# Fitting a minibinder to the helical face of QueH

An arginine projects from a helix of the target, the epoxyqueuosine reductase QueH from a Deltaproteobacteria bacterium, and offers hydrogen bonds to a binder's backbone. Beside it lies a hydrophobic patch edged with charged residues.

Target sequence: MKILLHICCAPCSTYPVELLVEKGYEVVGFFYNPNIYPGEELIKREEEARRFFELKGLPFFSDLSDVELWYRLTNKLKDRREGDIRCNVCFAMRLDRAAREARRLGIELFTTTLTVAPMKSSKKIFRIGNIIARKYGLTFLMEDFKKKDGFKKSCIISKEFNMYRQDYCGCEYSLMERGRRRGGD

Starting minibinder, 70 residues: QKFEDLSEEEQRIIKYLIIAFGGLAESPEEALKNVEKYKRKLYKLASDAYGFGDKISFESLKKVFKEINQ

Predicted complex (target, then binder):
């Protein structure tokens, strides 16, 4: 059974790939992250994810477009007090493109590595994934990859493969927030 | 005006916003129960942040919200 796995970064994908393969899925990787800043970082993350999938002998596709559209959607949200709506827009955009790729490839099941991250709400991601899956007549696999120490497992595996490890989540807003914490703490 | 009268890009923006608000609810049932609350916030955001909320009626926006979040 094929599954399209949306890839946010190479280290985040390591444990999810192993888990899905153990469960008997035929994993197809799809990298789409218009949020990643700067453009050099976007290329680095795509190249590292591609290398990991090649080493695993798994199919890998990517789409490096839509950076300008992402800024149009999110730049107006950076100072809003409606909770974490900016990140939900980012999730919606990325999962919508992943669903379209699954349709293009004839794959009925998709999920995302976003749930590996301890700071990201799996409930919000699952809800958004299910809305998008219904839109395209697909199934979103509600796998919470942070369970059973999934983030730690991803870190261990990524060290074994000597992966490039970033020190911020990817978007310009998270980079600016990280800079304030370092300077302000 | 109706949602269908918006440009493709405007429609795309509104759909992502609607999906993002849907992510705040724990279920389709909760989203539909709170449709007036989410619709008001969405309309305000479309108007204040993106400058095109005035092009779409509350009733048209409410209809699209329900269709996406059911």
């Amino acid at each position: 059974m094929k599954i399209l796995l949306h890839i946010c970064c190479a280290p985040c994908s390591t444990y999810p790939v192993e888990l899905l393969v153990e469960k008997g899925y035929e994993v197809v990787g799809f990298f789409y992250n218009p949020n990643i800043y700067p453009g050099e970082e976007l290329i680095k993350r795509e190249e590292e994810a591609r290398r990991f999938f090649e080493l695993k002998g798994l199919p890998f596709f990517s789409d490096l477009s839509d950076v300008e559209l992402w800024y149009r959607l999110t730049n107006k949200l950076k100072d809003r007090r409606e909770g974490d709506i900016r990140c939900n827009v980012c999730f919606a955009m990325r999962l919508d493109r992943a669903a379209r790729e699954a349709r293009r490839l004839g794959i009925e099941l998709f999920t995302t590595t976003l749930t590996v991250a301890p700071m990201k709400s799996s409930k919000k991601i699952f809800r958004i994934g299910n809305i998008i899956a219904r839109k395209y007549g697909l199934t979103f696999l509600m796998e919470d990859f942070k369970k059973k120490d999934g983030f730690k497992k991803s870190c261990i595996i990524s060290k074994e493969f000597n992966m490039y490890r970033q020190d911020y989540c990817g978007c310009e807003y998270s980079l600016m927030e990280r800079g304030r914490r370092r300077g302000g703490d | 005006q109706k949602f269908e009268d918006l440009s493709e890009e405007e429609q795309r923006i509104i759909k992502y916003l609607i999906i993002a608000f849907g992510g705040l609810a724990e279920s389709p049932e909760e989203a539909l129960k709170n449709v007036e609350k989410y619709k008001r916030k969405l309309y305000k955001l479309a108007s204040d942040a993106y400058g095109f909320g005035d092009k779409i009626s509350f009733e048209s926006l409410k209809k699209v919200f329900k269709e996406i979040n059911q």

That arginine is R127. The binder lays its first helix across the neighboring patch, with helices 2 and 3 adding contacts. All structures and binding outcomes here are computed predictions, not measurements. Each trial is compared with the reference, the best design so far.

## Trial 1: A20V + L24W

The first swaps are A20V + L24W, and the result is predicted to bind far more loosely than the starting reference. Binder A20 sits against target N88 and V89, with a backbone hydrogen bond to N88. Valine reaches target I85 but loses that bond, while binder W24 meets I85 as leucine did. Binder Y16 and Y50 also lose contacts, suggesting that the added bulk shifts the binder. Neither swap is kept.

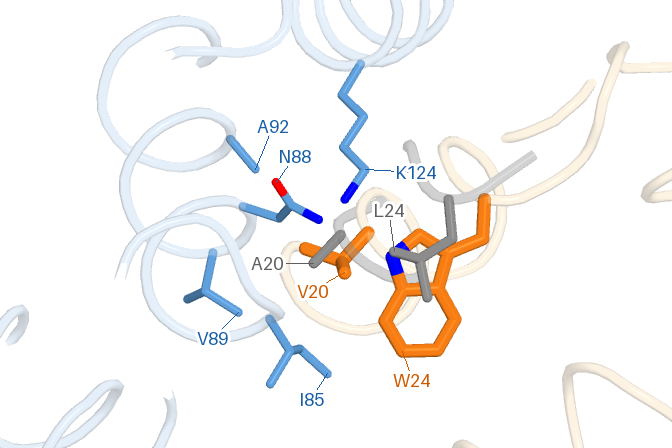
A20V + L24W near target I85, N88 and V89, with old side chains gray, new ones orange and target residues blue. Here and below, any dashes link polar atoms that lie close in one sampled model; only those that persist from model to model count as bonds in the text.

## Trial 2: E9I + R12Y

With E9I + R12Y, the modeled interaction weakens. Replacing binder R12 removes a positive charge near target R100 and adds contact with target L69 and L73. However, binder position 9 trades its salt bridge to target R72 for simple packing, and binder Y50 stops resting against L73. The losses may outweigh the relief from repulsion, and the reference stands.

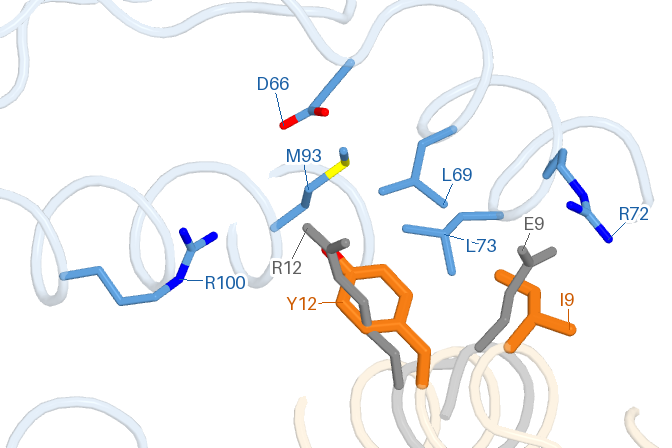
E9I + R12Y with target L69, R72, L73 and R100.

## Trial 3: A20T + N69Y

Judged against the reference, A20T + N69Y gives much poorer predicted binding. Binder T20 preserves the backbone bond to target N88. In binder helix 3, Y69 lies against target R127 and I131 but gives up asparagine's hydrogen bonds to R127. Binder G22 also loses its bond to R127, and binder E9 its salt bridge. These polar losses are a plausible cause, though neither swap is isolated. Both are dropped.

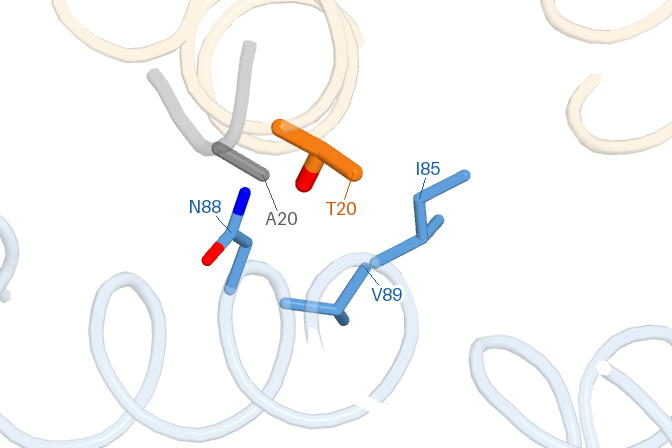
A20T beside target I85, N88 and V89.

## Trial 4: I13V + F21M

The I13V + F21M variant's predicted affinity falls below that of the reference. Binder V13 still meets target L73, but binder M21 only grazes target I85, where phenylalanine had rested. Binder Y50 also loses its packing with L73. Thinner hydrophobic coverage may explain the result, and the pair is set aside.

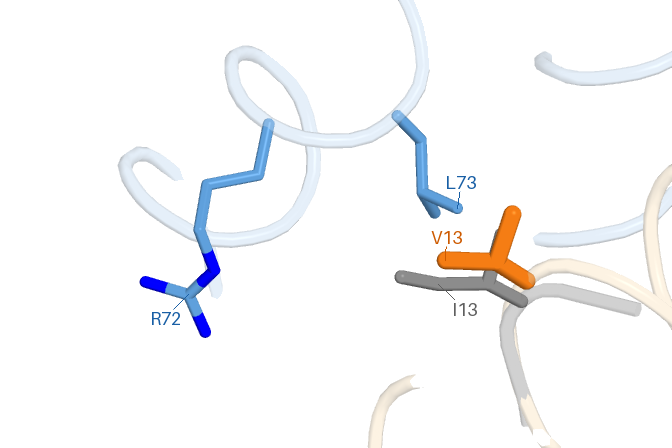
I13V beside target R72 and L73.

## Trial 5: L24H

Here the swap is L24H, and the binder is predicted to hold the target far more loosely. Binder L24, at the end of helix 1, lies against target I85. Histidine merely brushes target D84, I85, N88 and K124. Its polar ring seems to surrender a hydrophobic contact without finding a firm partner, so leucine stays.

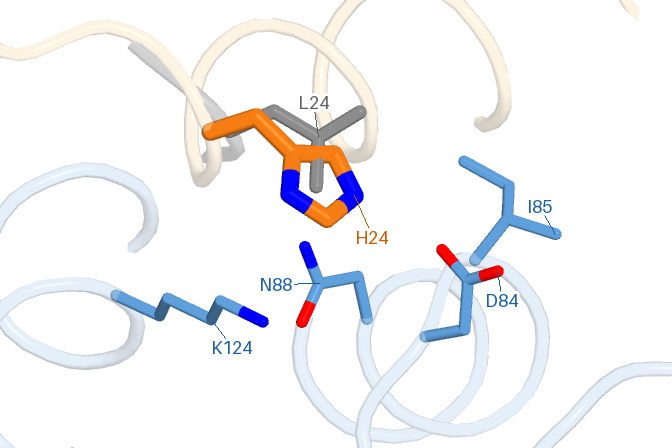
L24H among target D84, I85, N88 and K124.

## Trial 6: Y16F + I19Y

Under Y16F + I19Y, the computed interaction is severely undermined. Without its hydroxyl, binder residue 16 cannot hydrogen bond to target D96, and it also leaves target A92. Binder I19 nestles among target A92, I128, I131 and I132, whereas tyrosine misses I128. Either change could be costly, and neither is carried forward.

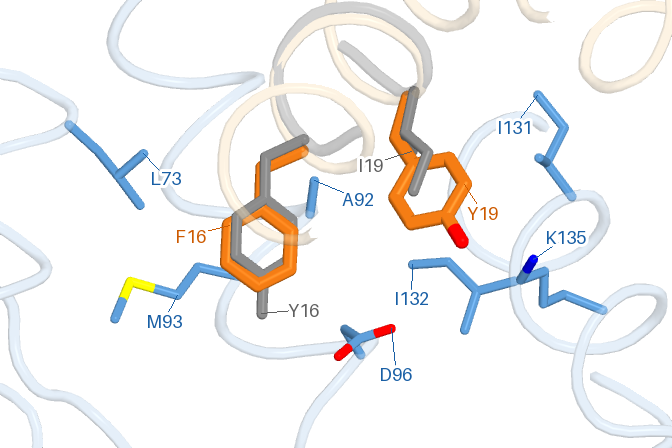
Y16F + I19Y with target A92, D96, I131 and I132.

## Trial 7: L17F + G23F

Relative to the reference, L17F + G23F diminishes predicted binding. Both helix 1 positions had only glancing contacts. Now binder F17 meets target L73 and V89, and binder F23 meets target N88, K124, R127 and I128. Yet the binder loses the E9 salt bridge and the hydrogen bonds from G22 and Y50. The rings may gain packing at the expense of polar geometry, and both are discarded.

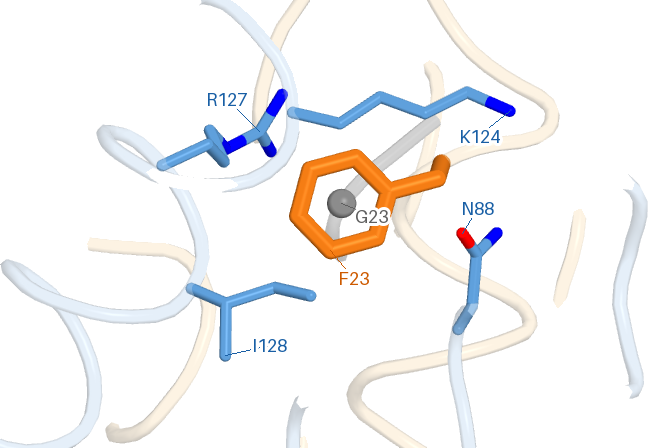
G23F among target N88, K124, R127 and I128.

## Trial 8: F21M + A25P

The F21M + A25P variant's expected affinity sinks far below that of the reference. Binder M21 again makes scant contact with target I85. In the binder's loop, P25 and E26 gain backbone hydrogen bonds to target R127, which A25 hardly reached. Lost packing or proline's rigidity may offset those gains, but the contacts do not explain so large a drop. The reference is unchanged.

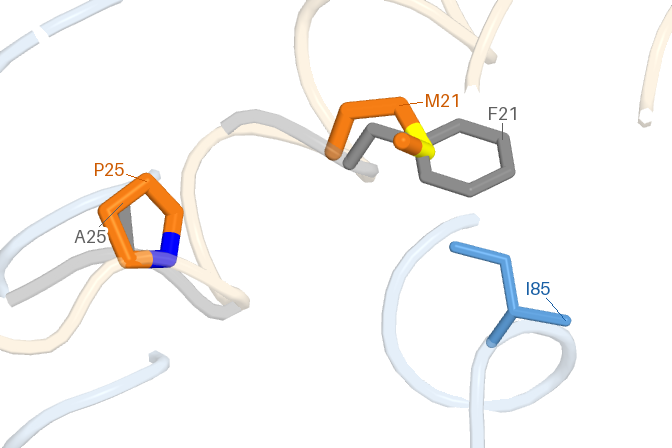
F21M + A25P with target I85.

## Trial 9: L17F + I19F

The pair under evaluation is L17F + I19F, and it yields a much looser predicted binder. Binder F17 again reaches target L73 and V89. Binder F19 adds target D96 and K135 but loses I128, as tyrosine did, and the bond from binder G22 to target R127 disappears. A flat ring may fit this spot less well than branched isoleucine. Neither swap survives.

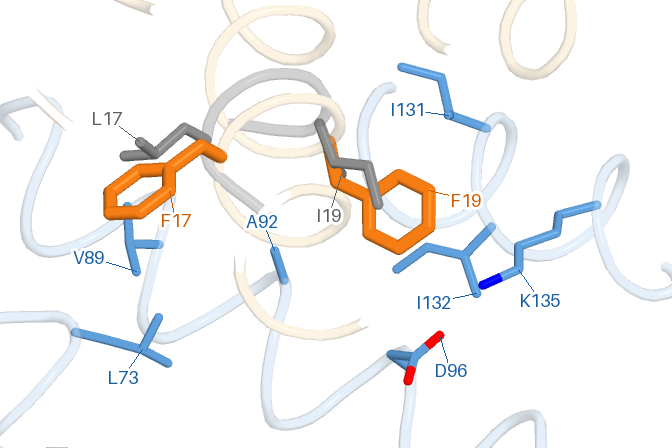
L17F + I19F with target L73, V89, D96, I131 and K135.

## Trial 10: L45Q + Q70E

With L45Q + Q70E, the predicted interaction is greatly weakened. In the reference, binder L45 in helix 2 touches target L77, and the binder's terminal Q70 makes a backbone hydrogen bond to target R134. The variant cannot be placed reliably on the target, so its contacts offer no explanation. It is set aside.

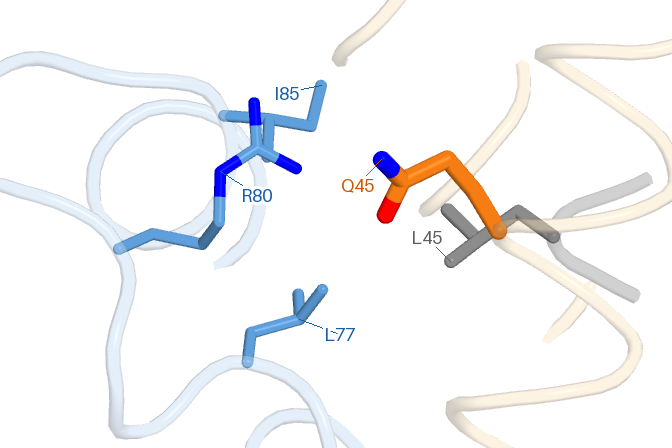
L45Q with target L77, R80 and I85.

## Trial 11: A20Y

Compared with the reference, A20Y sharply reduces predicted binding. Binder A20 fits closely against target N88 and V89, while the tyrosine variant has no dependable bound arrangement. Limited room is a reasonable inference, consistent with the pairs containing valine and threonine here. Alanine stays.

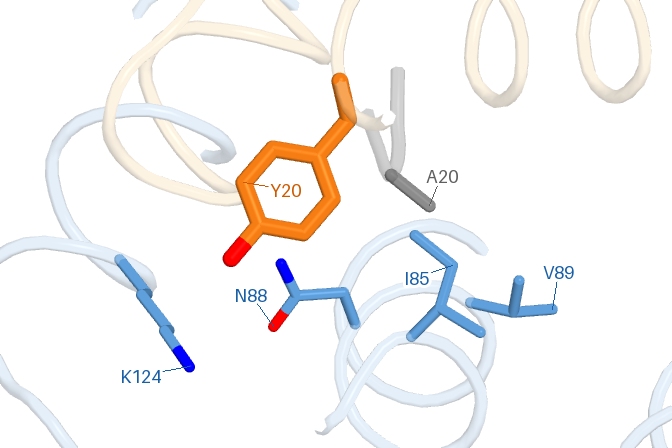
A20Y laid onto the earlier design's pose, with target I85, N88, V89 and K124.

## Trial 12: A25Q + N69Q

The A25Q + N69Q variant's computed affinity drops below that of the reference. The binder's loop gains a backbone bond from Q25 and a salt bridge from E26, both to target R127. Meanwhile, binder positions 69 and 22 lose their bonds to that arginine, and Q69 only skims target I131 and R134. The rearranged network appears to be a poor exchange and is not kept.

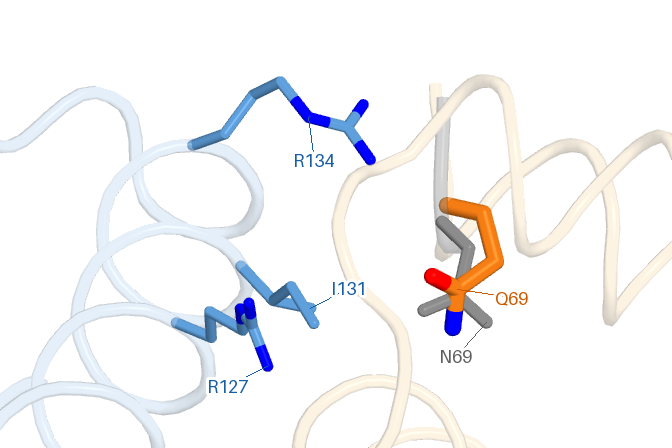
N69Q with target R127, I131 and R134.

## Trial 13: K39A

This time the swap is K39A, and the result is predicted to bind more tightly than the reference. Neither lysine nor alanine at this position in binder helix 2 makes a lasting target contact, so the contacts do not explain the gain. Alanine favors helices and might steady the fold, but that is conjecture. This variant becomes the reference.

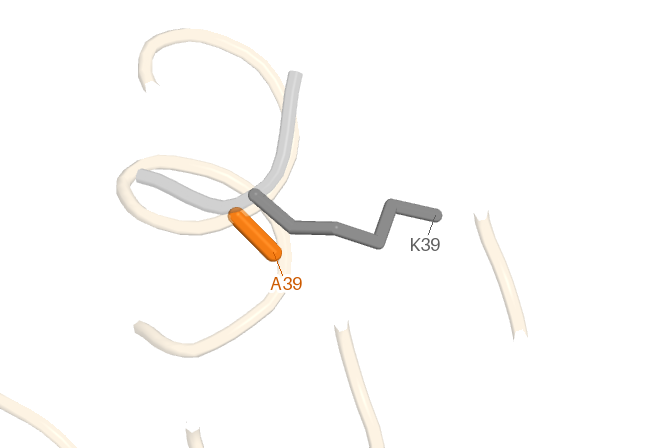
K39A, with no target residue close enough to be drawn.

## Trial 14: E10D + G23M

Through E10D + G23M, the modeled interaction is reinforced. Binder E10 had no consistent partner, whereas D10 forms a salt bridge with target R72. Binder G23, which in this reference makes a backbone bond to target R127, becomes a methionine lying among target N88, K124, R127 and I128. Binder E9 and I13 gain contact with target L69, although binder A20 loses its hydrogen bond and binder L45 leaves target L77.

Phenylalanine at position 23 reached the same neighbors in trial 7. Flexible methionine may settle there more easily, but the accompanying swaps differ, so credit cannot be assigned. Both swaps join K39A in the reference.

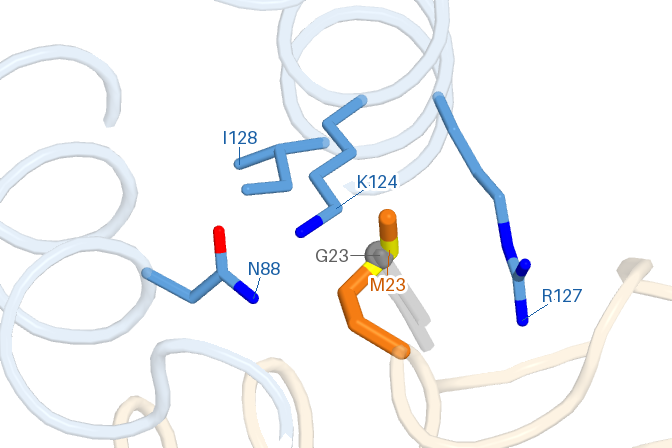
G23M among target N88, K124, R127 and I128.

## Trial 15: I13L + I19Q

Judged against the updated reference, I13L + I19Q gives far weaker predicted binding. Binder L13 retains contact with target L69, R72 and L73. Binder Q19 keeps target A92 and I131 but loses I128 and I132, and binder R12 and K15 also shed contacts. A polar amide in a hydrophobic cluster is the likelier problem, though it is not tested alone. Both swaps are dropped.

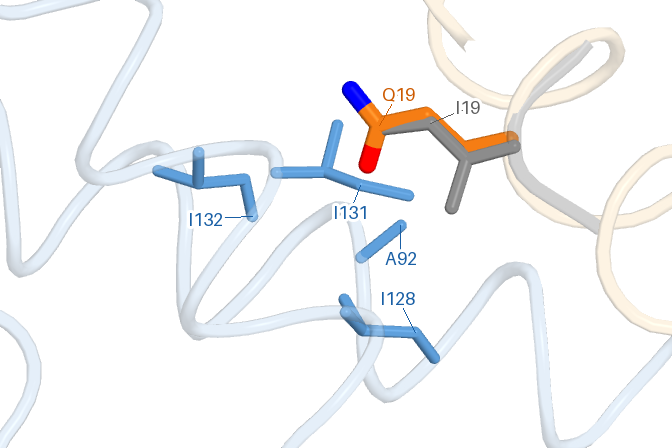
I19Q among target A92, I128, I131 and I132.

## What the target wants

The best design comes from trial 14, carries E10D + G23M + K39A, and is predicted to bind far better than the start.

Final sequence: QKFEDLSEEDQRIIKYLIIAFGMLAESPEEALKNVEKYARKLYKLASDAYGFGDKISFESLKKVFKEINQ

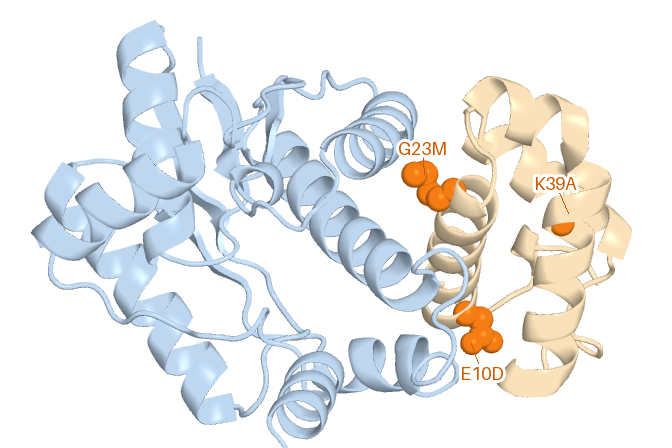
The final complex, with the target pale blue, the binder pale orange and the side chains changed by E10D + G23M + K39A as orange spheres.

The predictions favor an interface carried by binder helix 1. They prefer tyrosine at 16 to bond with target D96, isoleucine at 19 for the cluster around target I128, and small alanine at 20 against target N88 and V89. Hydrophobic binder F21 and L24 cover target I85, while flexible binder M23 reaches toward target K124 and I128.

Around this core, the favored design offers acidic residues at 9 and 10 to target R72, backbone hydrogen bonds to target R127, and its Y50 to the backbone of target L73. Away from the interface, alanine is preferred to lysine at binder position 39.

The single swaps argue against tyrosine at binder position 20 and histidine at 24. With less certainty, the paired swaps argue against other enlargements at 20, aromatic or polar residues at 19, methionine at 21, and extra packing that displaces existing hydrogen bonds and salt bridges.